# Reading a nanobody interface on antibiotic biosynthesis monooxygenase

The target is antibiotic biosynthesis monooxygenase from Actinomycetes: MIDSGEADGLLLVAVVDMSPGDPARGKQYEDAVLALLPRHGGTLQQRLHSTDARSEVHVIRFESRAGYNTFMSDPDRLSLRASFAEAAPTTRVIEVAEPHI

The starting nanobody, numbered sequentially rather than by an antibody scheme: QLQLVESGGGLVQAGGSLRLSCTASGFAFVMGWFRQGPGKEREFVASIRVSDGITYYADSVKGRFTISRDNAKNTLYLQMNSLKSEDTAVYYCAAEGFRGSTFGDLKLYWGKGTRVTVSS

All structures and binding outcomes here are computed predictions, and none has been measured.

## The target's helical face and neighboring strand

Problem 1. In the binder, Phe29 rests on target Met72 and Leu108 on target Arg81. What does Phe29Ile + Leu108Arg do?

Solution. The step is predicted to be strongly deleterious, so the starting design remains the running best. No reliable complex emerges. Arg108 may repel target Arg81, though the lost ring at binder position 29 could also matter.

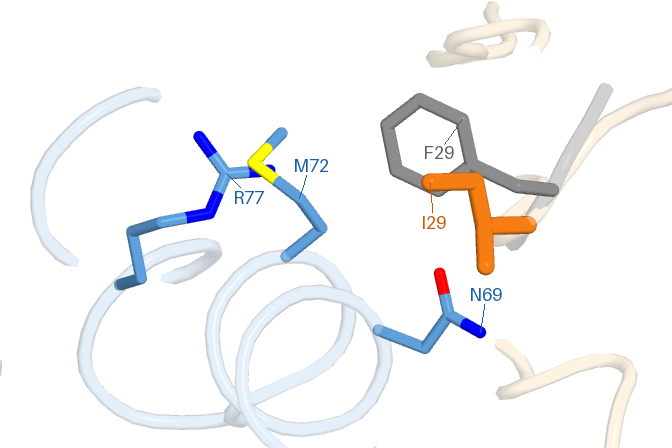
Phe29Ile near target Asn69, Met72 and Arg77, with the old side chain gray, the new one orange and target residues blue. In every panel, a dashed line is a polar contact in that particular model; the text goes by what most predictions agree on, which may be fewer bonds.

Problem 2. Binder Tyr56 lies against target Pro75, while Phe103 covers target Leu10, Leu12, Tyr68, Val93 and Glu95. How does Tyr56Leu + Phe103Thr fare?

Solution. This pair, too, is predicted to be strongly deleterious. The binder cannot be placed with confidence, perhaps because smaller side chains cover too little of these separate patches.

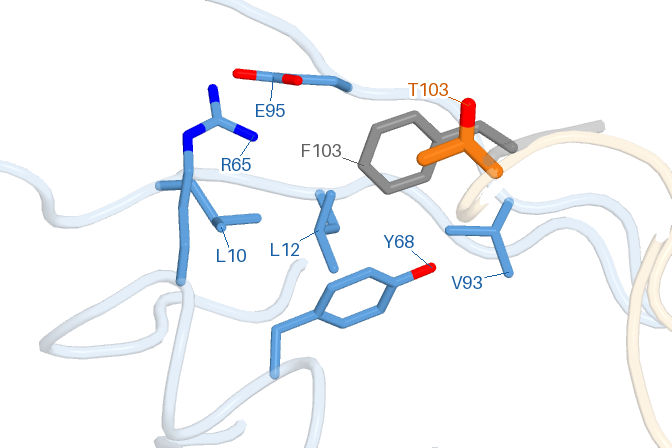
Phe103Thr beside target Leu10, Leu12, Tyr68 and Val93.

Problem 3. Binder Leu106 touches target Met72 and forms a backbone hydrogen bond with target Thr91. With Phe103 starting on the same patch as before, what follows from Phe103Arg + Leu106Tyr?

Solution. A strongly deleterious effect is predicted. Tyr106 contacts target Met72 and Thr91 without the backbone bond, and Arg103 only grazes target Arg92 and Val93. Binder Asp105 loses its salt bridge to target Arg92, suggesting that the loop has loosened from the strand.

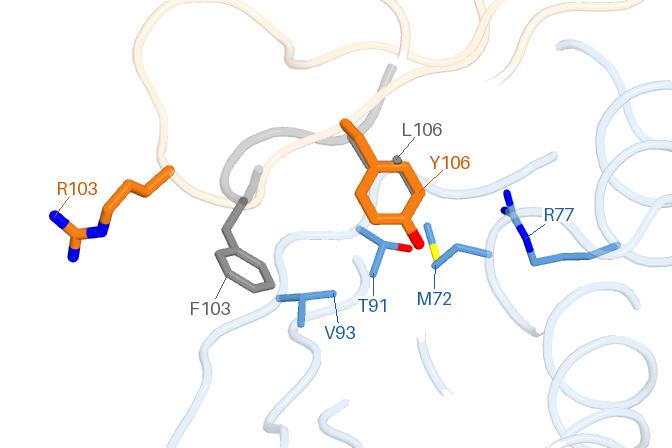
Phe103Arg + Leu106Tyr near target Met72, Thr91 and Val93, with the old binder overlaid on the new pose.

Problem 4. Binder Arg49 hydrogen-bonds to target Ser73, and Leu106 links target Met72 and Thr91. What about Arg49Tyr + Leu106Thr?

Solution. The replacements are predicted to be strongly deleterious. Tyr49 gains a hydrogen bond to target Asn69. Thr106 keeps the backbone bond but leaves target Met72, and binder contacts with target Arg92 and Val93 are lost. Those losses probably outweigh the gain.

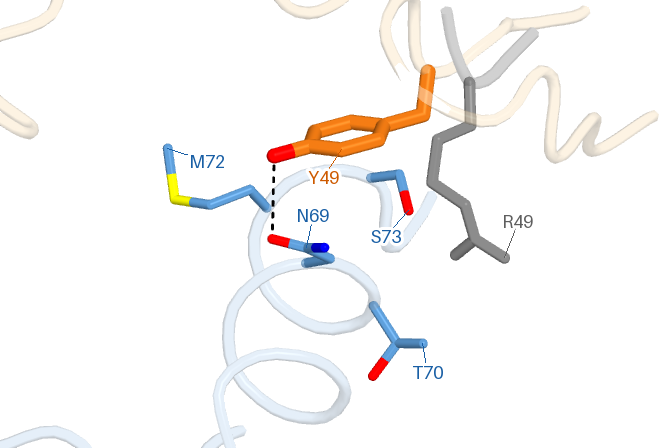
Arg49Tyr among target Asn69, Thr70, Met72 and Ser73.

Problem 5. Binder Phe29 sits on target Met72, and Phe103 on the patch around target Tyr68. What would you expect of Phe29Tyr + Phe103Ile?

Solution. The prediction is strongly deleterious, with no dependable pose. Burying a hydroxyl or exchanging a flat ring for a branched chain could be costly, but there are no contacts to judge by.

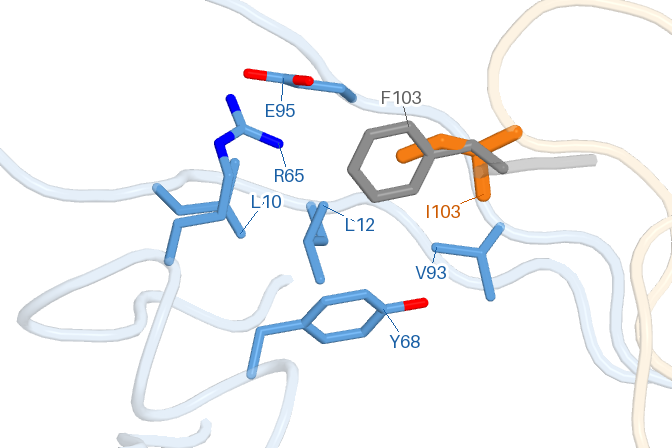
Phe103Ile beside target Leu10, Leu12, Tyr68 and Val93.

Problem 6. Binder Ser101 has no steady partner, whereas Phe103 reaches from target Leu10 and Leu12 to Glu95. How does Ser101Gly + Phe103Gln compare?

Solution. It is predicted to be beneficial and becomes the running best. Gln103 gives up the hydrophobic patch, lying against target Glu95 and hydrogen-bonding to its backbone. Gly101 makes no lasting contact but may let the loop bend into place. Neither replacement can be credited alone.

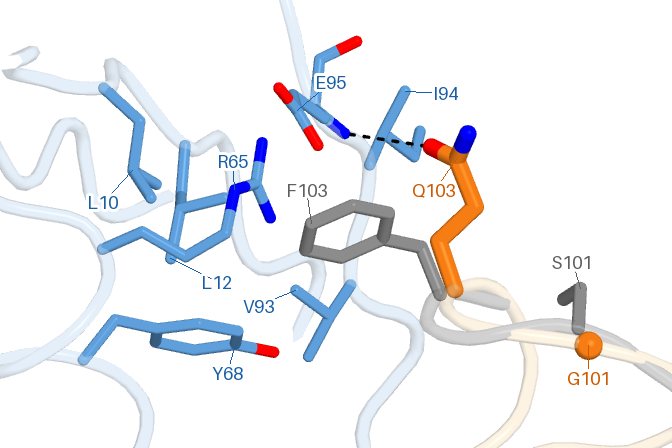
Ser101Gly + Phe103Gln with target Tyr68, Val93, Ile94 and Glu95.

Problem 7. Binder Phe29 still touches target Met72, and Thr102 has no stable contact. What happens with Phe29Leu + Thr102Pro?

Solution. Against the new running best, the step is predicted to be strongly deleterious. Leu29 loses target Met72, and Pro102 merely brushes target Val93. Leucine may lack the reach, and proline may stiffen the loop unhelpfully.

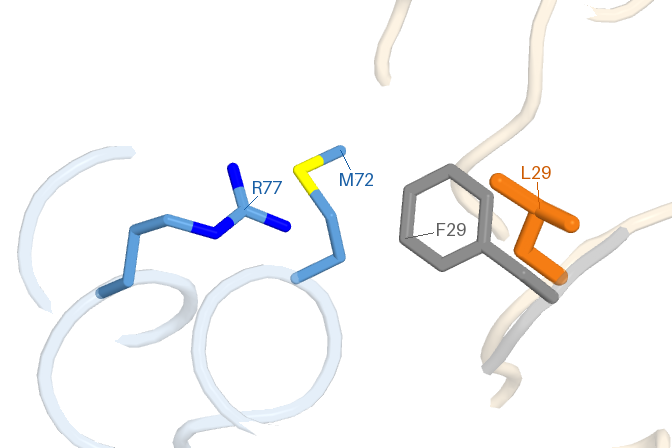
Phe29Leu near target Met72 and Arg77.

Problem 8. Binder Gln103 bonds to the backbone of target Glu95, while Leu106 meets target Met72 and Thr91. Where does Gln103Pro + Leu106Phe lead?

Solution. Its effect is predicted to be strongly deleterious. Phe106 keeps its backbone bond and adds packing against target Thr91 and Val93, but Pro103 disengages and binder Phe98 leaves target Val93. Proline cannot donate glutamine's hydrogen bond, which plausibly contributes.

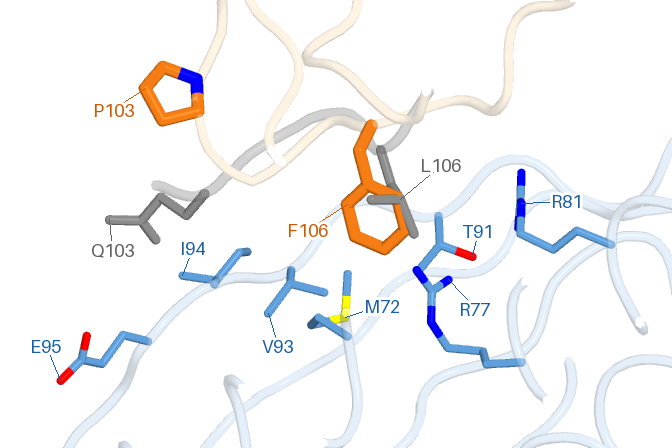
Gln103Pro + Leu106Phe with target Met72, Thr91, Val93 and Glu95.

## Around target Asn69, Met72 and Ser73

Problem 9. Binder Phe29 contacts target Met72, and Lys107 just skims target Arg81. What does Phe29Val + Lys107Trp bring?

Solution. The pair is predicted to be strongly deleterious and yields no trustworthy arrangement. Valine may be too short for target Met72, or tryptophan too bulky for the loop.

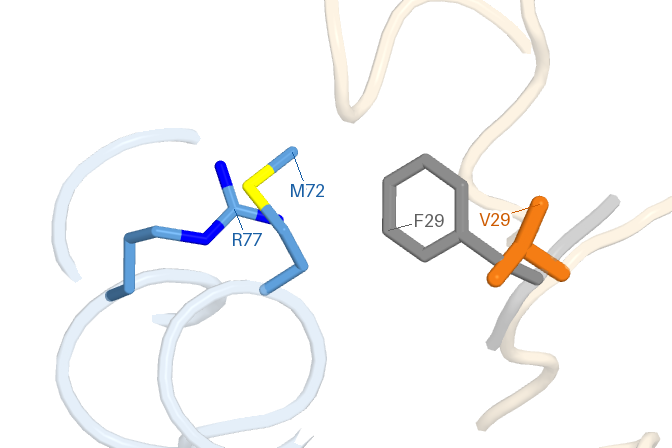
Phe29Val near target Met72 and Arg77, with the variant overlaid on the earlier pose.

Problem 10. Binder Arg49 bonds to target Ser73, and Phe98 now lies across target Met72 and Val93. How does Arg49His + Phe98Leu turn out?

Solution. The step is predicted to be beneficial, and both replacements join the running best. Binder His49 and Asp52 hydrogen-bond to target Asn69, Ser47 bonds to the backbone of target Ser73, and Val30 reaches target Met72. Leu98 has no steady contact, and binder Gln103 and Gly104 lose their bonds to the strand. The smaller side chains may let the binder settle against the helix, repaying that loss.

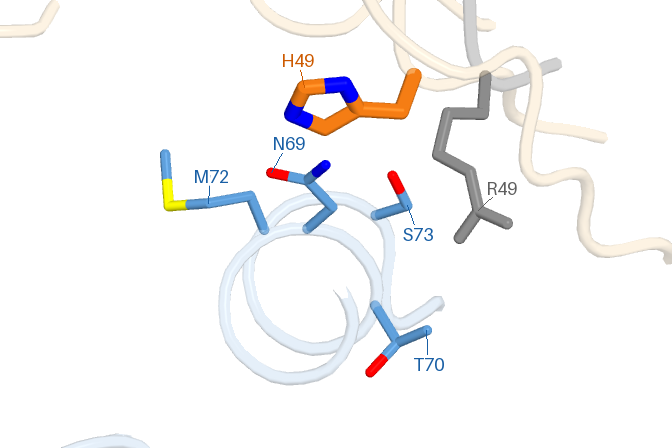
Arg49His among target Asn69, Thr70, Met72 and Ser73.

Problem 11. In this running best, neither Phe29 nor Arg99 holds a steady target contact. What comes of Phe29Met + Arg99Ser?

Solution. A beneficial effect is predicted, and both are carried forward. Met29 settles on target Met72, while Ser99 stays unengaged. Binder Leu98 now touches target Val93, and Gly104 regains its backbone bond to that residue, although Val30 leaves target Leu78. Flexible methionine may suit this pose better than a rigid ring, but serine's share is unknown.

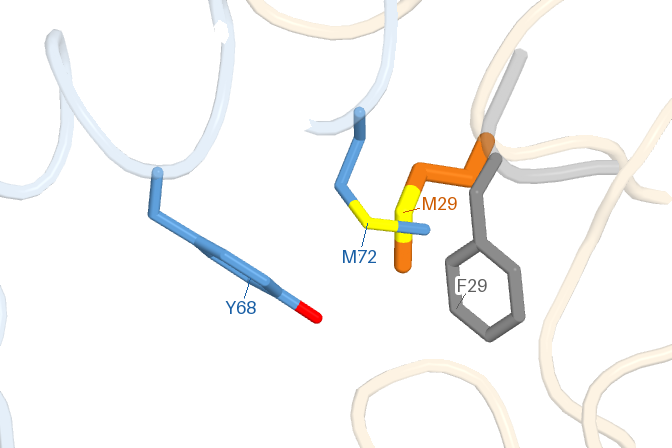
Phe29Met beside target Tyr68 and Met72.

Problem 12. Binder His49 bonds to target Asn69. Leu106 touches target Met72 and uses its backbone to bond with target Arg81 and Thr91. What is the effect of His49Arg + Leu106Ile?

Solution. It is predicted to be strongly deleterious. Arg49 returns to target Ser73, and the bonds to target Asn69 vanish along with that from binder Ser47. Ile106 retains target Met72 and Thr91 but loses the bond to target Arg81. Dismantling these polar contacts is the likely cost.

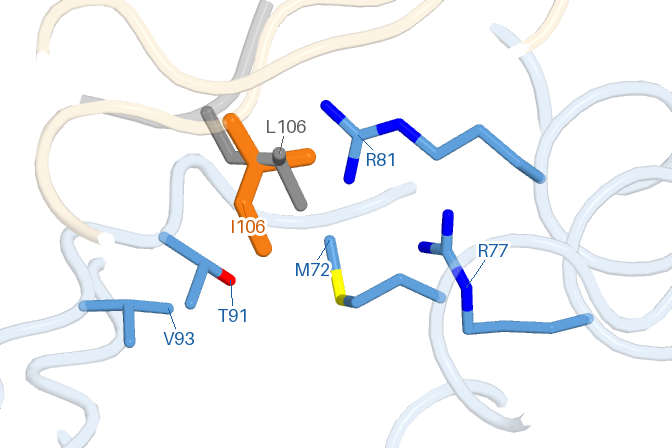
Leu106Ile among target Met72, Arg81, Thr91 and Val93.

Problem 13. With binder His49 on target Asn69 and Tyr56 spread over target Thr70, Ser73 and Pro75, how does His49Tyr + Tyr56His do?

Solution. This exchange of rings is predicted to be deleterious. Tyr49 preserves the bond to target Asn69, and His56 bonds to target Ser73 but leaves target Thr70. Binder Leu106 also loses its bond to target Arg81. Keeping rings at both positions may limit the damage.

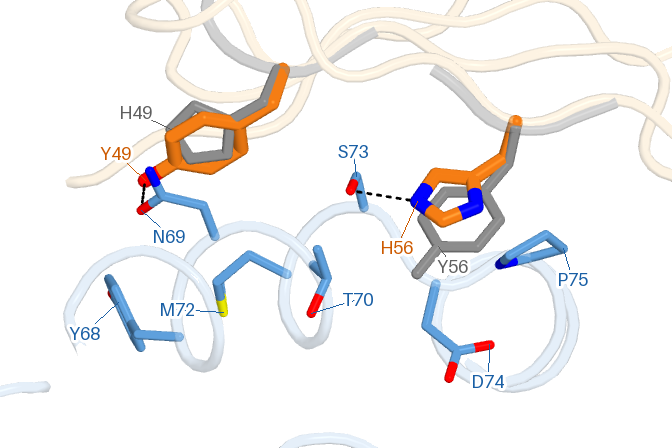
His49Tyr + Tyr56His along target Asn69, Thr70, Ser73 and Pro75.

## From target Pro75 and Arg81 across to the strand

Problem 14. Binder Val30 contacts target Met72 and Ser73, and Glu96 forms salt bridges with target Arg77 and Arg81. What does Val30Ile + Glu96Arg do?

Solution. The result is predicted to be strongly deleterious, and the pose is left uncertain. A positive charge facing the target's arginines is the likeliest cause, although isoleucine's added bulk is not tested separately.

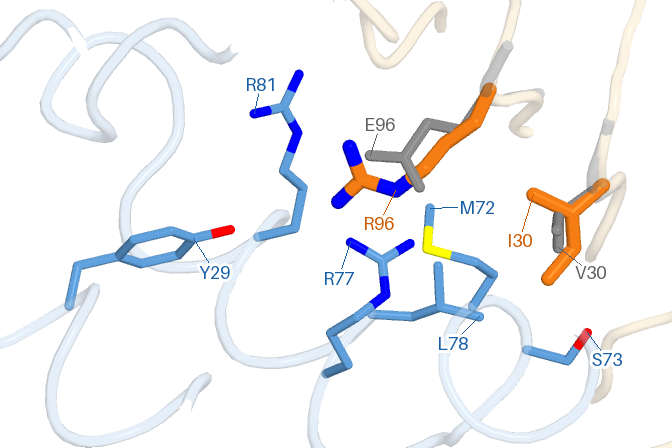
Val30Ile + Glu96Arg near target Met72, Ser73, Arg77 and Arg81, with the variant overlaid on the earlier pose.

Problem 15. Binder Ser47 bonds to the backbone of target Ser73, and Tyr56 covers target Thr70, Ser73 and Pro75. What about Ser47Pro + Tyr56Asn?

Solution. Together they are predicted to be strongly deleterious. Pro47 touches target Leu78 but lacks the hydroxyl for the old bond, and Asn56 retains only target Pro75. A salt bridge gained between binder Asp105 and target Arg92 apparently cannot compensate.

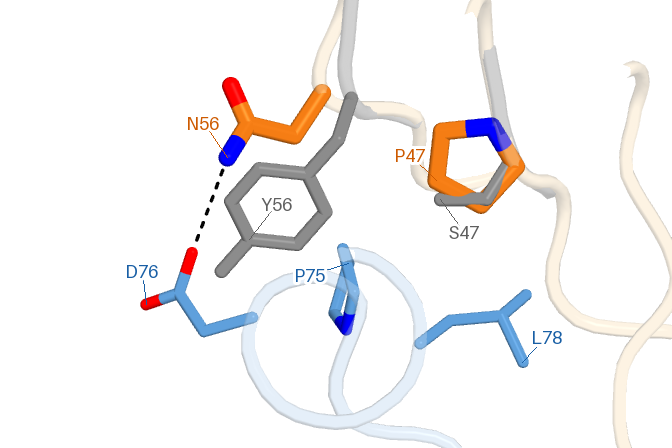
Ser47Pro + Tyr56Asn near target Pro75, Asp76 and Leu78, with the old binder overlaid on the new pose.

Problem 16. Binder Gln103 now rests on target Ile94, and Leu106 engages target Met72, Arg81 and Thr91. How does Gln103Arg + Leu106His fare?

Solution. The step is predicted to be deleterious. Arg103 sits close to the like charge of target Arg92, and His106 leaves target Met72. The backbone bonds to target Thr91 and Val93 disappear, so repulsion and poorer strand pairing may both contribute.

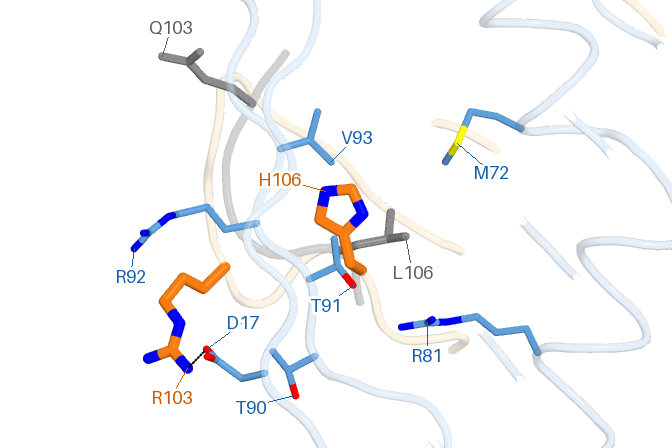
Gln103Arg + Leu106His with target Met72, Thr91, Arg92 and Val93.

Problem 17. Binder Tyr56 spans target Thr70, Ser73 and Pro75, while Gly104 pairs with the backbone of target Val93. What follows from Tyr56Arg + Gly104Ser?

Solution. The prediction is strongly deleterious. Ser104 keeps its backbone bond and binder Thr102 adds one to target Glu95, but Leu98 leaves target Val93 and Arg56 touches only target Pro75. Since strand pairing survives, the missing tyrosine ring is the more plausible cause.

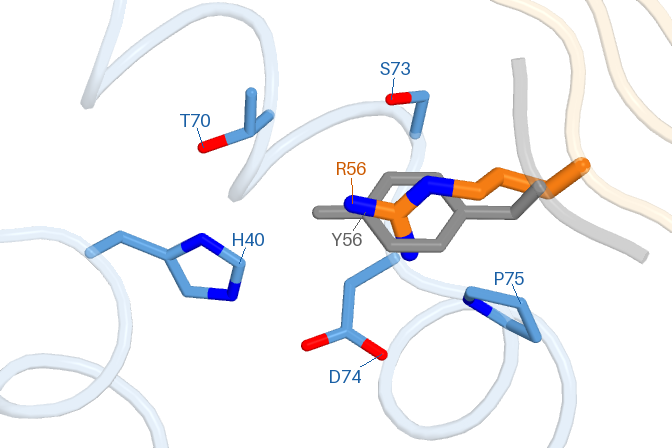
Tyr56Arg near target Thr70, Ser73, Asp74 and Pro75.

Problem 18. Binder Met29 leans on target Met72, and Ser47 bonds to the backbone of target Ser73. What would Met29Asn + Ser47Gly do?

Solution. These replacements are predicted to be strongly deleterious. Asn29 trades target Met72 for a backbone hydrogen bond to target Ser73, and Gly47 has no stable partner. Binder His49 and Asp52 also lose their bonds to target Asn69, suggesting that the contacts along this helix support one another.

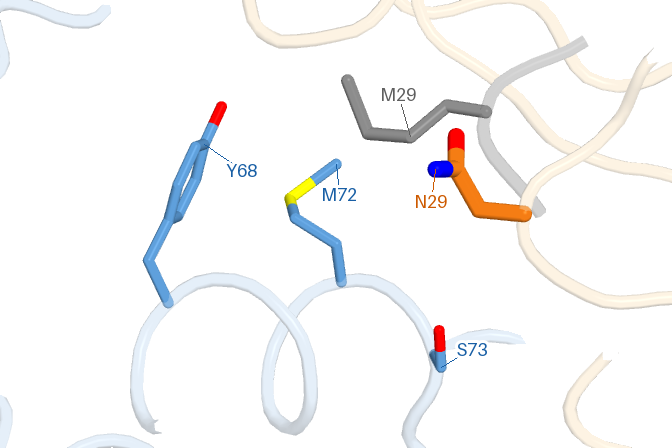
Met29Asn beside target Tyr68, Met72 and Ser73.

Problem 19. Binder Glu96 pairs with target Arg77 and Arg81, while Thr102 hardly reaches target Glu95. How does Glu96Val + Thr102Arg compare?

Solution. It is predicted to be strongly deleterious, with no convincing complex. Valine, like arginine at this position, cannot make glutamate's salt bridges. That points to the lost negative charge, though Arg102 may contribute.

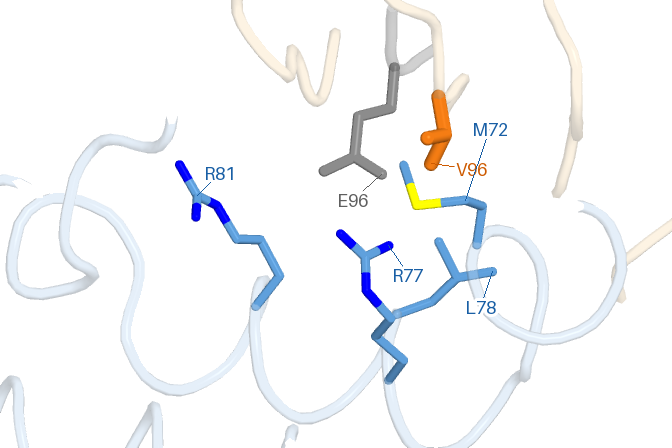
Glu96Val near target Met72, Arg77, Leu78 and Arg81.

## What the target wants

The running best from step 11 is the best overall. It carries Phe29Met + Arg49His + Phe98Leu + Arg99Ser + Ser101Gly + Phe103Gln, a set predicted to be strongly beneficial relative to the start, with a confidently modelled interface.

Its sequence is: QLQLVESGGGLVQAGGSLRLSCTASGFAMVMGWFRQGPGKEREFVASIHVSDGITYYADSVKGRFTISRDNAKNTLYLQMNSLKSEDTAVYYCAAEGLSGGTQGDLKLYWGKGTRVTVSS

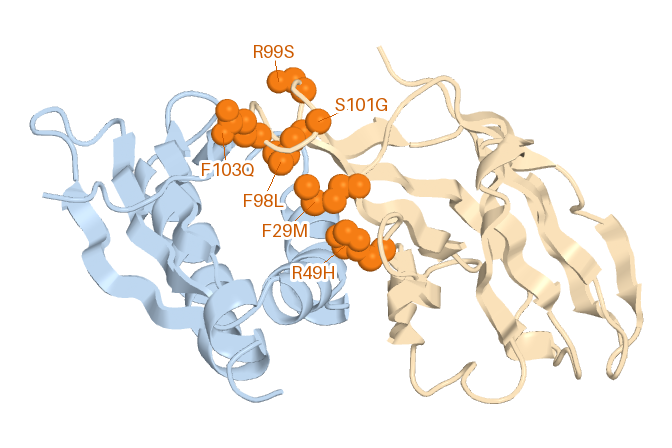
The whole final complex, with the target pale blue, the binder pale orange and side chains that differ from the start as orange spheres.

Because every step pairs replacements, preferences at single positions remain inferences. Around target Met72, the predictions favor nonpolar side chains of the appropriate shape: binder Met29, Val30 and Leu106. Beside them, they favor compact polar groups, with binder His49 and Asp52 bonding to target Asn69 and Ser47 to the backbone of target Ser73.

They also favor the broad ring of binder Tyr56 across target Thr70, Ser73 and Pro75, and the acid of Glu96 facing target Arg77 and Arg81. Binder Phe34, Phe44 and Trp110 cover the target helix from Pro75 to Ala82, though none is varied. At the strand, the favored design pairs the backbones of binder Gly104 and Leu106 with target Val93 and Thr91, supported by Leu98 and an uncharged, polar Gln103.

In the binder, the predictions argue against removing the acid at 96 or the ring at 56, placing short or branched side chains at 29, and replacing Leu106. They also discourage proline at 47, 102 or 103, and arginine at 103 or 108, close to the target's own arginines.